User: Which surface does my minibinder cover on its target, a TnsA endonuclease N-terminal domain-containing protein from Paenibacillaceae?

Target: MDWNNKTWEFEDEAYSPKRKFNNKGSQWHPHIIGSFYSFRNSKVVEFESLNERLFYYFLELERDVVRYFVQPIQVPILTDKKEWFHIPDVLVFRQGSQPALIQIK

Starting binder: SRAERFLNALSRVLERTERKVANGFSFKEIEKYFDLEMEPSSKGTHRLRLIDFEEGEEFVVDVTEMSDEIRDKLRDIFASMFETLSLAQ

The two are predicted to dock like this:
């Protein structure tokens, strides 16, 4: 996988942060505690906890990380009674690897 | 070097943070003892700033000042700090 030769305009929009949704798909008011400029993403990235902040800093120091997306998608999960959504914490694109979905504990 | 001093300072903060978590400190309490920032530099790279509020010290390093070895150790400390703080209440 050669992510260094990719344009990201579609992914930047499609994987924009889903912080405004809860696991039922309803609007939610995120508690943003800060932000920083991400060179991997060429834009400001927001965080809601020190744990998120440190994880994003870790990703910025990884040489093979080309781009990452915070809370990138809503994954529908159908149960017996109703649909609900899982929102993974980070989608990471590493050069030479397939993208990885990661859950921050 | 500045890079080595930064790494050593962050290691000390990690060790103190580990002890605080083991003693039941909450996430909000731990945030009073240090601050770690990543700022853009004029070189288009990251500049890291650690403020140790317990010792009253500040450390600054640009990522370009780090050897590959120091950068790898720093990454490992960030991962350890992340894991430690995940245990905080």
């Amino acid at each position: 996988m050669d992510w260094n030769n990719k344009t990201w305009e579609f992914e930047d929009e499609a994987y924009s942060p889903k912080r405004k949704f809860n696991n039922k798909g309803s609007q939610w008011h995120p508690h943003i505690i800060g932000s920083f400029y991400s060179f991997r993403n060429s834009k400001v990235v927001e965080f809601e906890s020190l744990n998120e902040r440190l994880f994003y800093y870790f990703l910025e120091l990884e040489r093979d990380v080309v781009r990452y997306f915070v809370q990138p998608i809503q994954v529908p999960i159908l149960t017996d009674k109703k649909e609900w959504f899982h929102i993974p914490d980070v989608l990471v694109f590493r050069q030479g690897s397939q993208p990885a979905l990661i859950q921050i504990k | 070097s500045r890079a080595e001093r930064f790494l050593n300072a962050l290691s000390r903060v990690l060790e103190r943070t580990e002890r605080k978590v083991a003693n039941g400190f909450s996430f909000k309490e731990i945030e009073k003892y240090f601050d770690l920032e990543m700022e853009p530099s004029s070189k288009g790279t990251h500049r890291l700033r650690l403020i140790d509020f317990e010792e009253g010290e500040e450390f600054v390093v640009d990522v370009t000042e780090m050897s590959d070895e120091i950068r790898d150790k720093l990454r490992d400390i960030f991962a350890s700090m992340f894991e430690t703080l995940s245990l905080a209440q």

Reply: It covers a largely hydrophobic helical face, including target Leu50, Leu54, Tyr57, Phe58 and Leu61, bordered by charged Arg53, Glu60, Glu62 and Arg63. The binder's third helix lies along this face, while its first strand reaches target Phe36, Tyr37 and Phe39. All structures and binding effects here come from computation, not experiment.

User: What happens when binder Phe27 is mutated to Glu?

Reply: Predicted binding is improved, and this becomes the baseline, the design that further mutations build on. Phe27, in the second helix, rests against target Ser49, Leu50 and Asn51. Glu still touches Leu50 and hydrogen bonds to the backbone of Leu50 and Asn51. A carboxylate probably suits the exposed amides where this target helix begins.

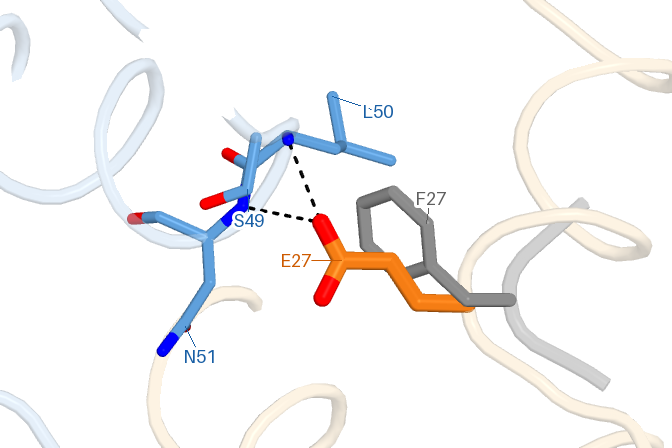
Phe27 to Glu beside target Ser49, Leu50 and Asn51, with the old side chain gray, the new one orange and target residues blue. The close-ups each come from a single predicted structure, whose polar contacts are dashed; a bond that most other predictions lack is treated as absent in the text.

User: What about Thr45 to Ile, His46 to Gly and Asp68 to Glu?

Reply: Predicted affinity falls sharply, so the baseline stays. In the second strand, Ile45 meets target Phe39 more fully, but Gly46 gives up most of histidine's contact with that ring and its hydrogen bond to target Glu60. Glu68 preserves the salt bridge to target Arg63. Glycine, also a poor strand former, is the likeliest cause, though it is not isolated.

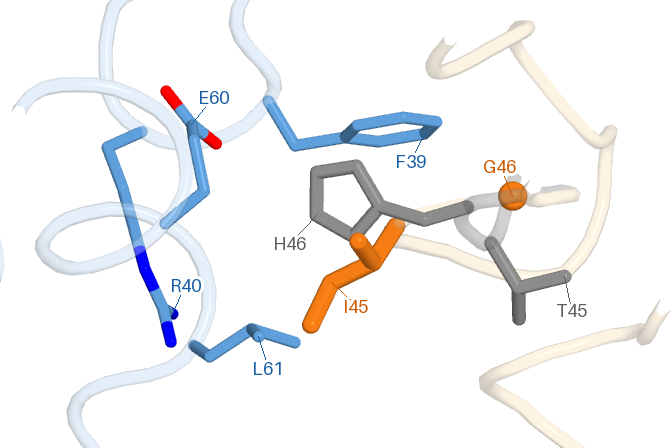
His46 to Gly and Thr45 to Ile, with target Phe39, Arg40, Glu60 and Leu61.

User: And Arg71 to Tyr with Ala79 to Leu?

Reply: The pair is predicted to be advantageous and is carried forward. Both sit in the third helix. Tyr71 removes a positive charge near target Arg40, lies against target Leu61 and Arg63, and hydrogen bonds to the Leu61 backbone. Leu79 offers target Phe58 a larger hydrophobic partner than alanine. Either mutation could be responsible.

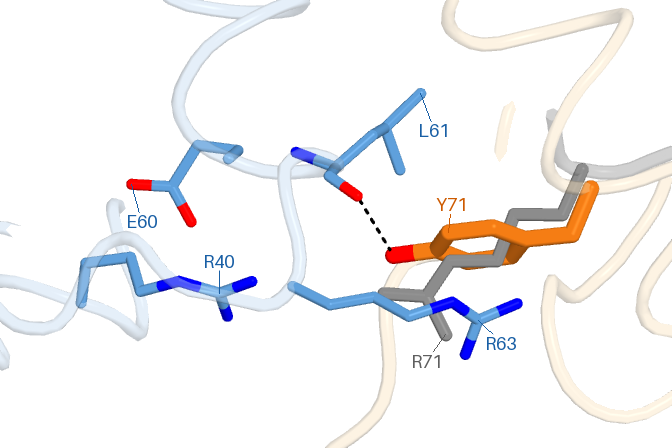
Arg71 to Tyr among target Arg40, Glu60, Leu61 and Arg63.

User: How do Leu36 to Phe and Phe78 to Trp fare?

Reply: This is a much poorer predicted binder, and it is set aside. In the first strand, position 36 keeps its backbone hydrogen bond to target Arg53 but loses the one to Tyr57. In the third helix, Trp78 retains target Tyr57, Phe58 and Leu61 and adds Leu54. The contacts hardly explain so large a drop, though the bulkier rings may fit poorly.

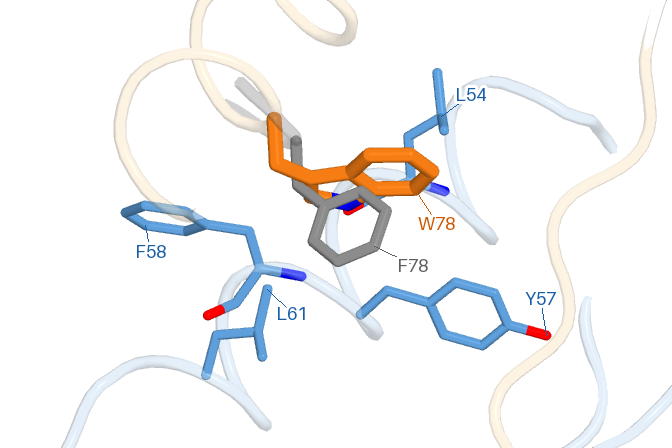
Phe78 to Trp against target Leu54, Tyr57, Phe58 and Leu61.

User: What of Leu36 to Val, His46 to Gln and Tyr71 to Arg?

Reply: Predicted affinity rises, and all three enter the baseline. Val36 keeps both backbone hydrogen bonds, and its branched shape generally suits strands. Gln46, like histidine, touches target Phe39 and hydrogen bonds to Glu60. Arg71 holds tyrosine's bond to target Leu61, despite nearby Arg40. Binder Phe78 also gains target Leu54, but no single mutation can take the credit.

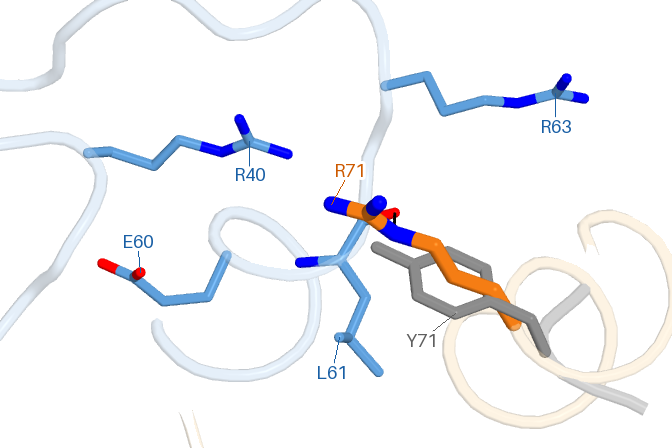
Tyr71 to Arg near target Arg40, Glu60, Leu61 and Arg63.

User: What does Asp35 to Leu do?

Reply: Predicted binding is unchanged, as is the baseline. This first-strand position trades a salt bridge with target Arg53 for a glancing contact, suggesting that the bridge contributes little.

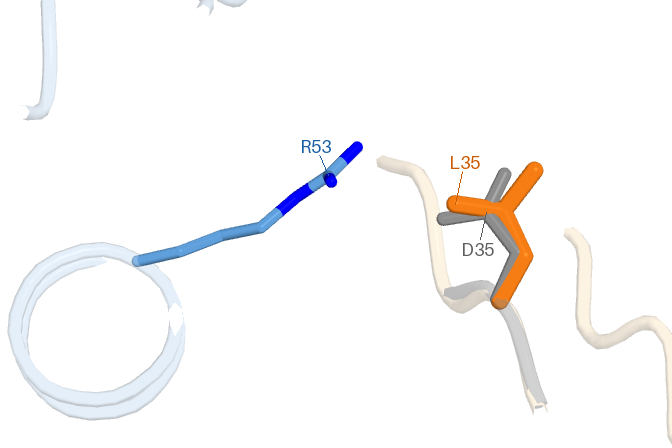
Asp35 to Leu beside target Arg53.

User: How about Met38 to Leu, Asp72 to Tyr and Leu79 to Val?

Reply: The combination is far inferior by the score and is dropped. Met38, in the first strand, spans target Phe36, Tyr57, Glu60 and Leu61, whereas the shorter leucine misses Leu61. In the third helix, Tyr72 loses aspartate's salt bridge to target Arg63, while Val79 still meets Phe58. Binder Val36 also loses its bond to target Tyr57, so several small losses may add up.

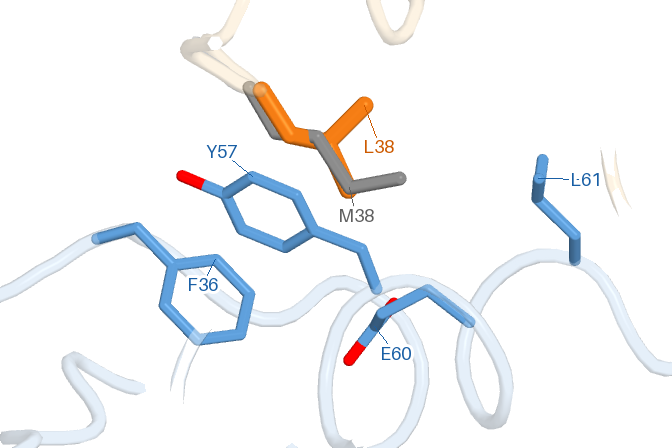
Met38 to Leu with target Phe36, Tyr57, Glu60 and Leu61.

User: And Met38 to Pro with Arg75 to Ser?

Reply: Predicted binding is reduced, so neither is kept. Pro38 touches target Phe36 and Phe47 but leaves Tyr57, Glu60 and Leu61. Its backbone bond to Tyr57 disappears too, perhaps because proline is rigid and lacks an amide hydrogen. In the third helix, Ser75 replaces the salt bridge to target Glu62 with a hydrogen bond and adds one to the Phe58 backbone.

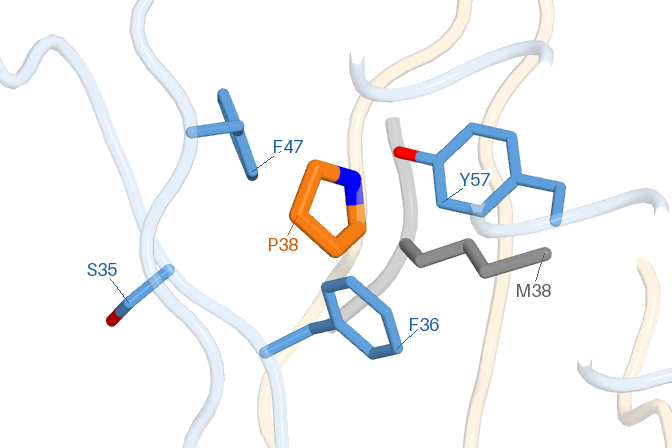
Met38 to Pro, with the old binder overlaid on the new pose, near target Ser35, Phe36, Phe47 and Tyr57.

User: What comes of Asp72 to Trp with Arg75 to Val?

Reply: They are predicted to be very damaging, and the baseline stands. Trp72 finds no stable partner in place of target Arg63. Val75 stays against target Phe58 and Leu61 but loses Glu62. Two neighboring salt bridges vanish together, and this round cannot separate their effects.

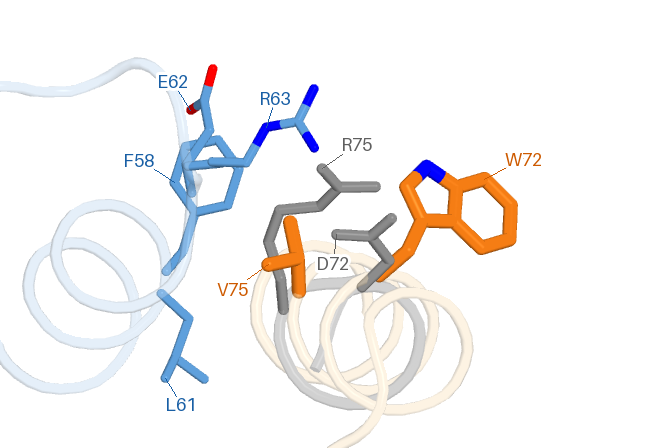
Arg75 to Val and Asp72 to Trp, facing target Phe58, Leu61, Glu62 and Arg63.

User: What about Asp72 to Asn alone?

Reply: It is predicted to be tolerated, with no gain to carry forward. Asparagine gives up the bridge to target Arg63 and makes no lasting contact instead. That bridge seems dispensable, which points to Val75 or the bulky Trp72 in the previous round.

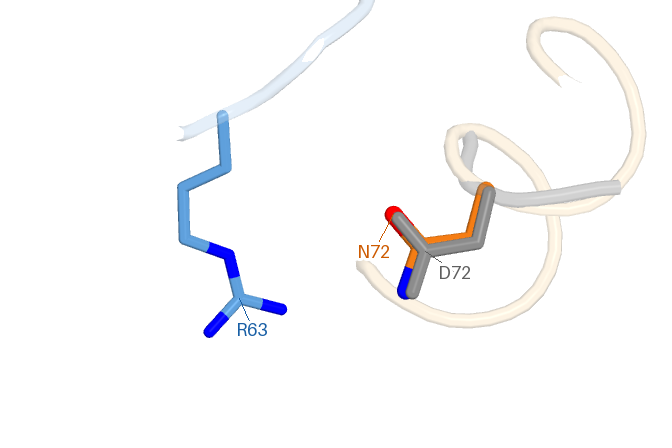
Asp72 to Asn beside target Arg63.

User: How do Asp35 to Trp, Pro40 to Ala and Asp72 to Tyr compare with the baseline?

Reply: They give a poorer predicted binder and are not adopted. Trp35 and Tyr72 still touch target Arg53 and Arg63, respectively, without salt bridges. In the first strand, Ala40 keeps target Phe39 but loses proline's contact with Tyr37. Since each bridge is individually dispensable, that lost packing may matter, although losing both bridges could too.

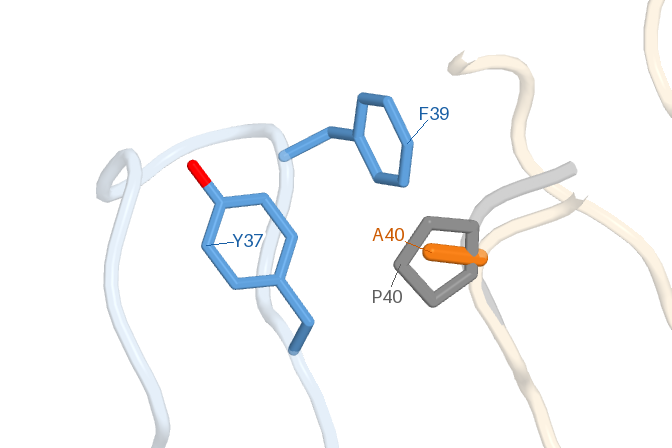
Pro40 to Ala next to target Tyr37 and Phe39.

User: And Asp68 to Tyr, Phe78 to His and Leu79 to Trp?

Reply: Predicted affinity falls steeply, leaving the baseline in place. The binder shifts: His78 keeps target Leu54 and Phe58 but loses Tyr57 and Leu61, and Trp79 meets target Phe55 instead of Phe58. Both salt bridges to target Arg63 disappear, though Tyr68 rests against it. A smaller polar ring beside a bulky neighbor plausibly unsettles the helix's fit.

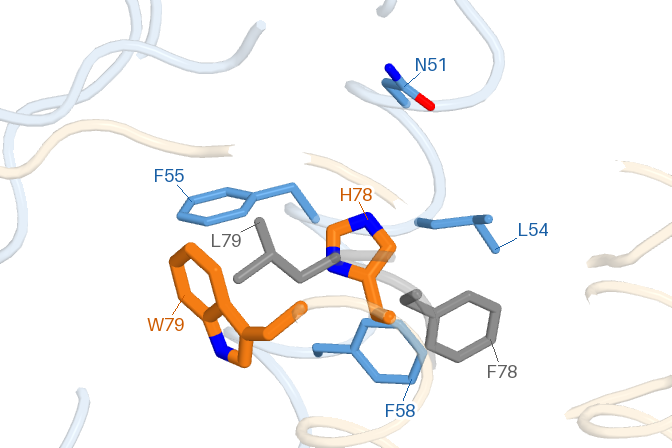
Phe78 to His and Leu79 to Trp, with the old binder overlaid on the new pose, near target Asn51, Leu54, Phe55 and Phe58.

User: What is the effect of Asp35 to Gln?

Reply: It is about level by the score, so Asp stays. Glutamine only grazes target Arg53, and binder Val36 loses its bond to target Tyr57. Neither that bond nor the salt bridge appears essential.

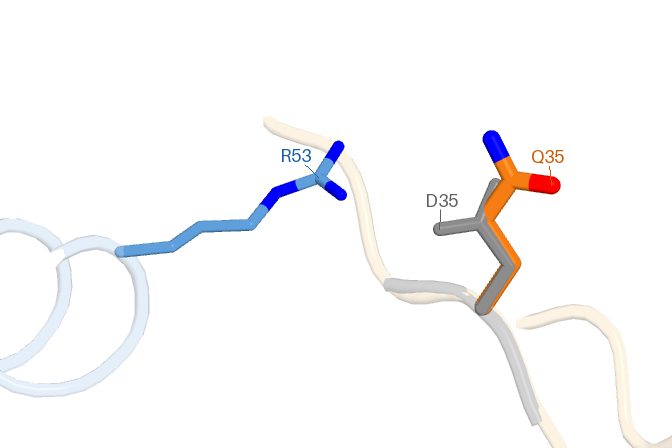
Asp35 to Gln beside target Arg53.

User: What about Phe78 to Asn?

Reply: Predicted binding is greatly reduced, and Phe is retained. Asparagine touches target Phe55 and Phe58 but abandons Leu54, Tyr57 and Leu61, and binder Arg71 and Leu85 lose packing too. This round isolates position 78, where a small amide is probably a poor cover for the hydrophobic patch.

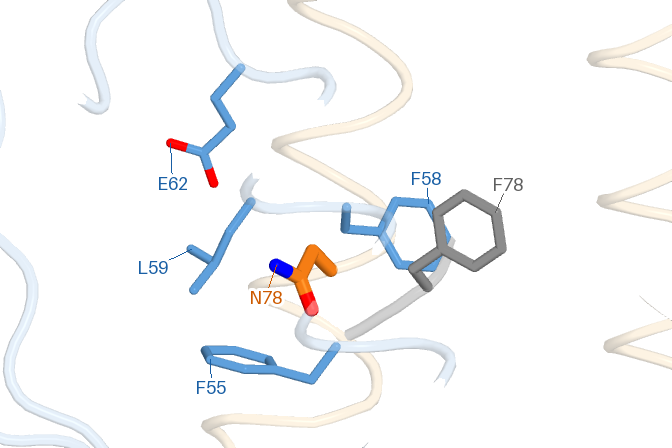
Phe78 to Asn, with the old binder overlaid on the new pose, near target Phe55, Phe58, Leu59 and Glu62.

User: How do Glu27 to Met, Pro40 to Trp and Phe82 to Ser turn out?

Reply: Together they are predicted to be tolerated, and the baseline holds. Met27 replaces hydrogen bonds to target Leu50 and Asn51 with packing, and Trp40 keeps target Tyr37 and Phe39. In the third helix, Ser82 loses target Ile104 but touches Leu54 and Phe55 and bonds to the Asn51 backbone. Gains may offset losses, which include binder Arg75's salt bridge.

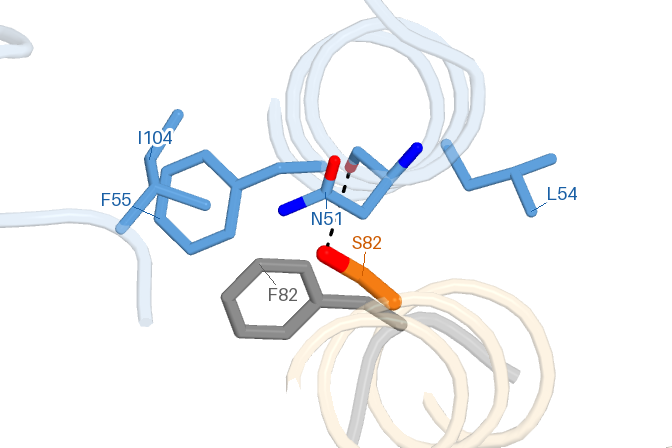
Phe82 to Ser among target Asn51, Leu54, Phe55 and Ile104.

User: And Ser86 to Gln?

Reply: Predicted affinity is about the same, so Ser remains. Near the end of the third helix, glutamine exchanges a hydrogen bond to target Asn51 for one to the backbone of target Lys105, apparently an even trade.

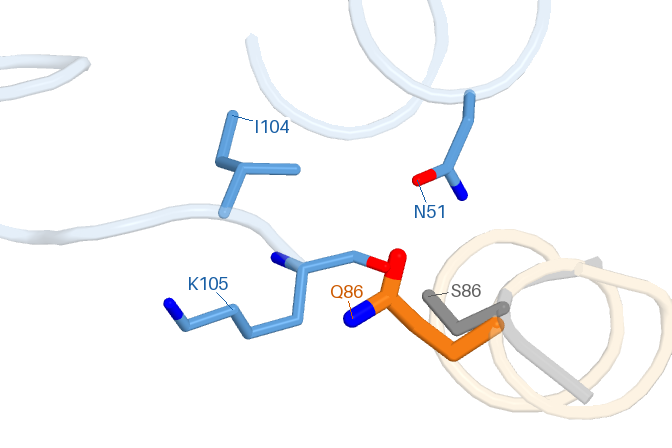
Ser86 to Gln with target Asn51, Ile104 and Lys105.

User: What happens with Asp72 to Glu plus Phe78 to Asn?

Reply: The pair is far inferior by the score and is discarded. Glu72 keeps the charge but misses target Arg63, while Asn78 merely brushes target Phe58. Losing the aromatic ring is probably enough to explain this, given its effect alone.

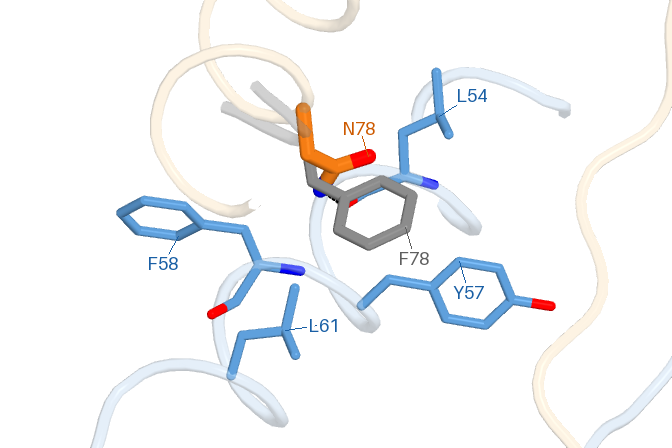
Phe78 to Asn facing target Leu54, Tyr57, Phe58 and Leu61.

User: What about Arg71 to Leu, Asp72 to Glu and Arg75 to Leu?

Reply: These are predicted to be strongly damaging, and none is kept. Leu71 touches target Arg63 but loses the packing and hydrogen bond with Leu61. Glu72 again has no steady partner. Leu75 still meets target Phe58, Leu61 and Glu62 but cannot form a salt bridge. This edge seems to need some polar bonding as well as packing.

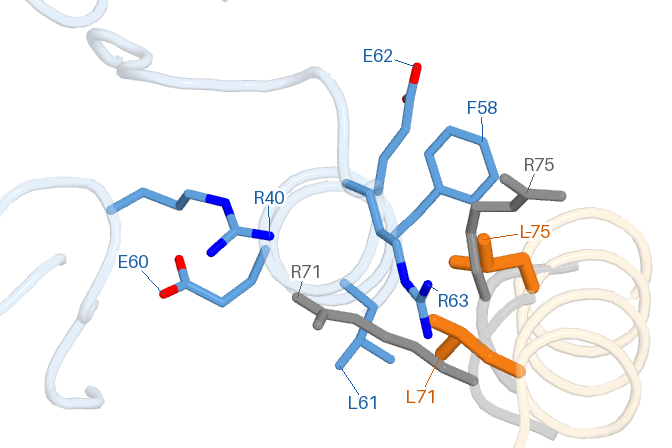
Arg75 to Leu and Arg71 to Leu, with target Arg40, Phe58, Glu60, Leu61, Glu62 and Arg63.

User: Which design ranks highest overall?

Reply: The baseline from the fifth round does: SRAERFLNALSRVLERTERKVANGFSEKEIEKYFDVEMEPSSKGTQRLRLIDFEEGEEFVVDVTEMSDEIRDKLRDIFLSMFETLSLAQ

It is a far better predicted binder than the start and carries Phe27 to Glu, Leu36 to Val, His46 to Gln and Ala79 to Leu.

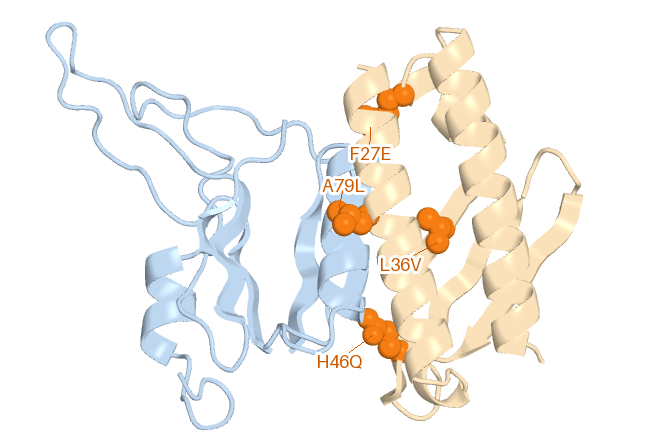
The whole final complex, with the target pale blue, the binder pale orange and side chains that differ from the start as orange spheres.

User: What does this target want from a binder?

Reply: The clearest predicted preferences are binder Phe78 on the patch of target Leu54, Tyr57, Phe58 and Leu61, and Glu over Phe at binder position 27, facing the backbone of target Leu50 and Asn51.

Less certainly, because the mutations come in groups, the predictions favor a strand-forming Val36, a long, flexible Met38 and a hydrophobic Leu79 in the binder. They also favor a ring at position 40 against target Tyr37 and Phe39, a polar side chain at 46 reaching target Phe39 and Glu60, and residues at 71 and 75 that both pack and make polar bonds around target Leu61 and Glu62.

Binder positions 35, 72 and 86 accept the single mutations tried. The predictions argue against Asn at 78 and, within the combinations tried, against His or Trp there, Gly at 46, Leu or Pro at 38, and purely hydrophobic replacements for Arg75.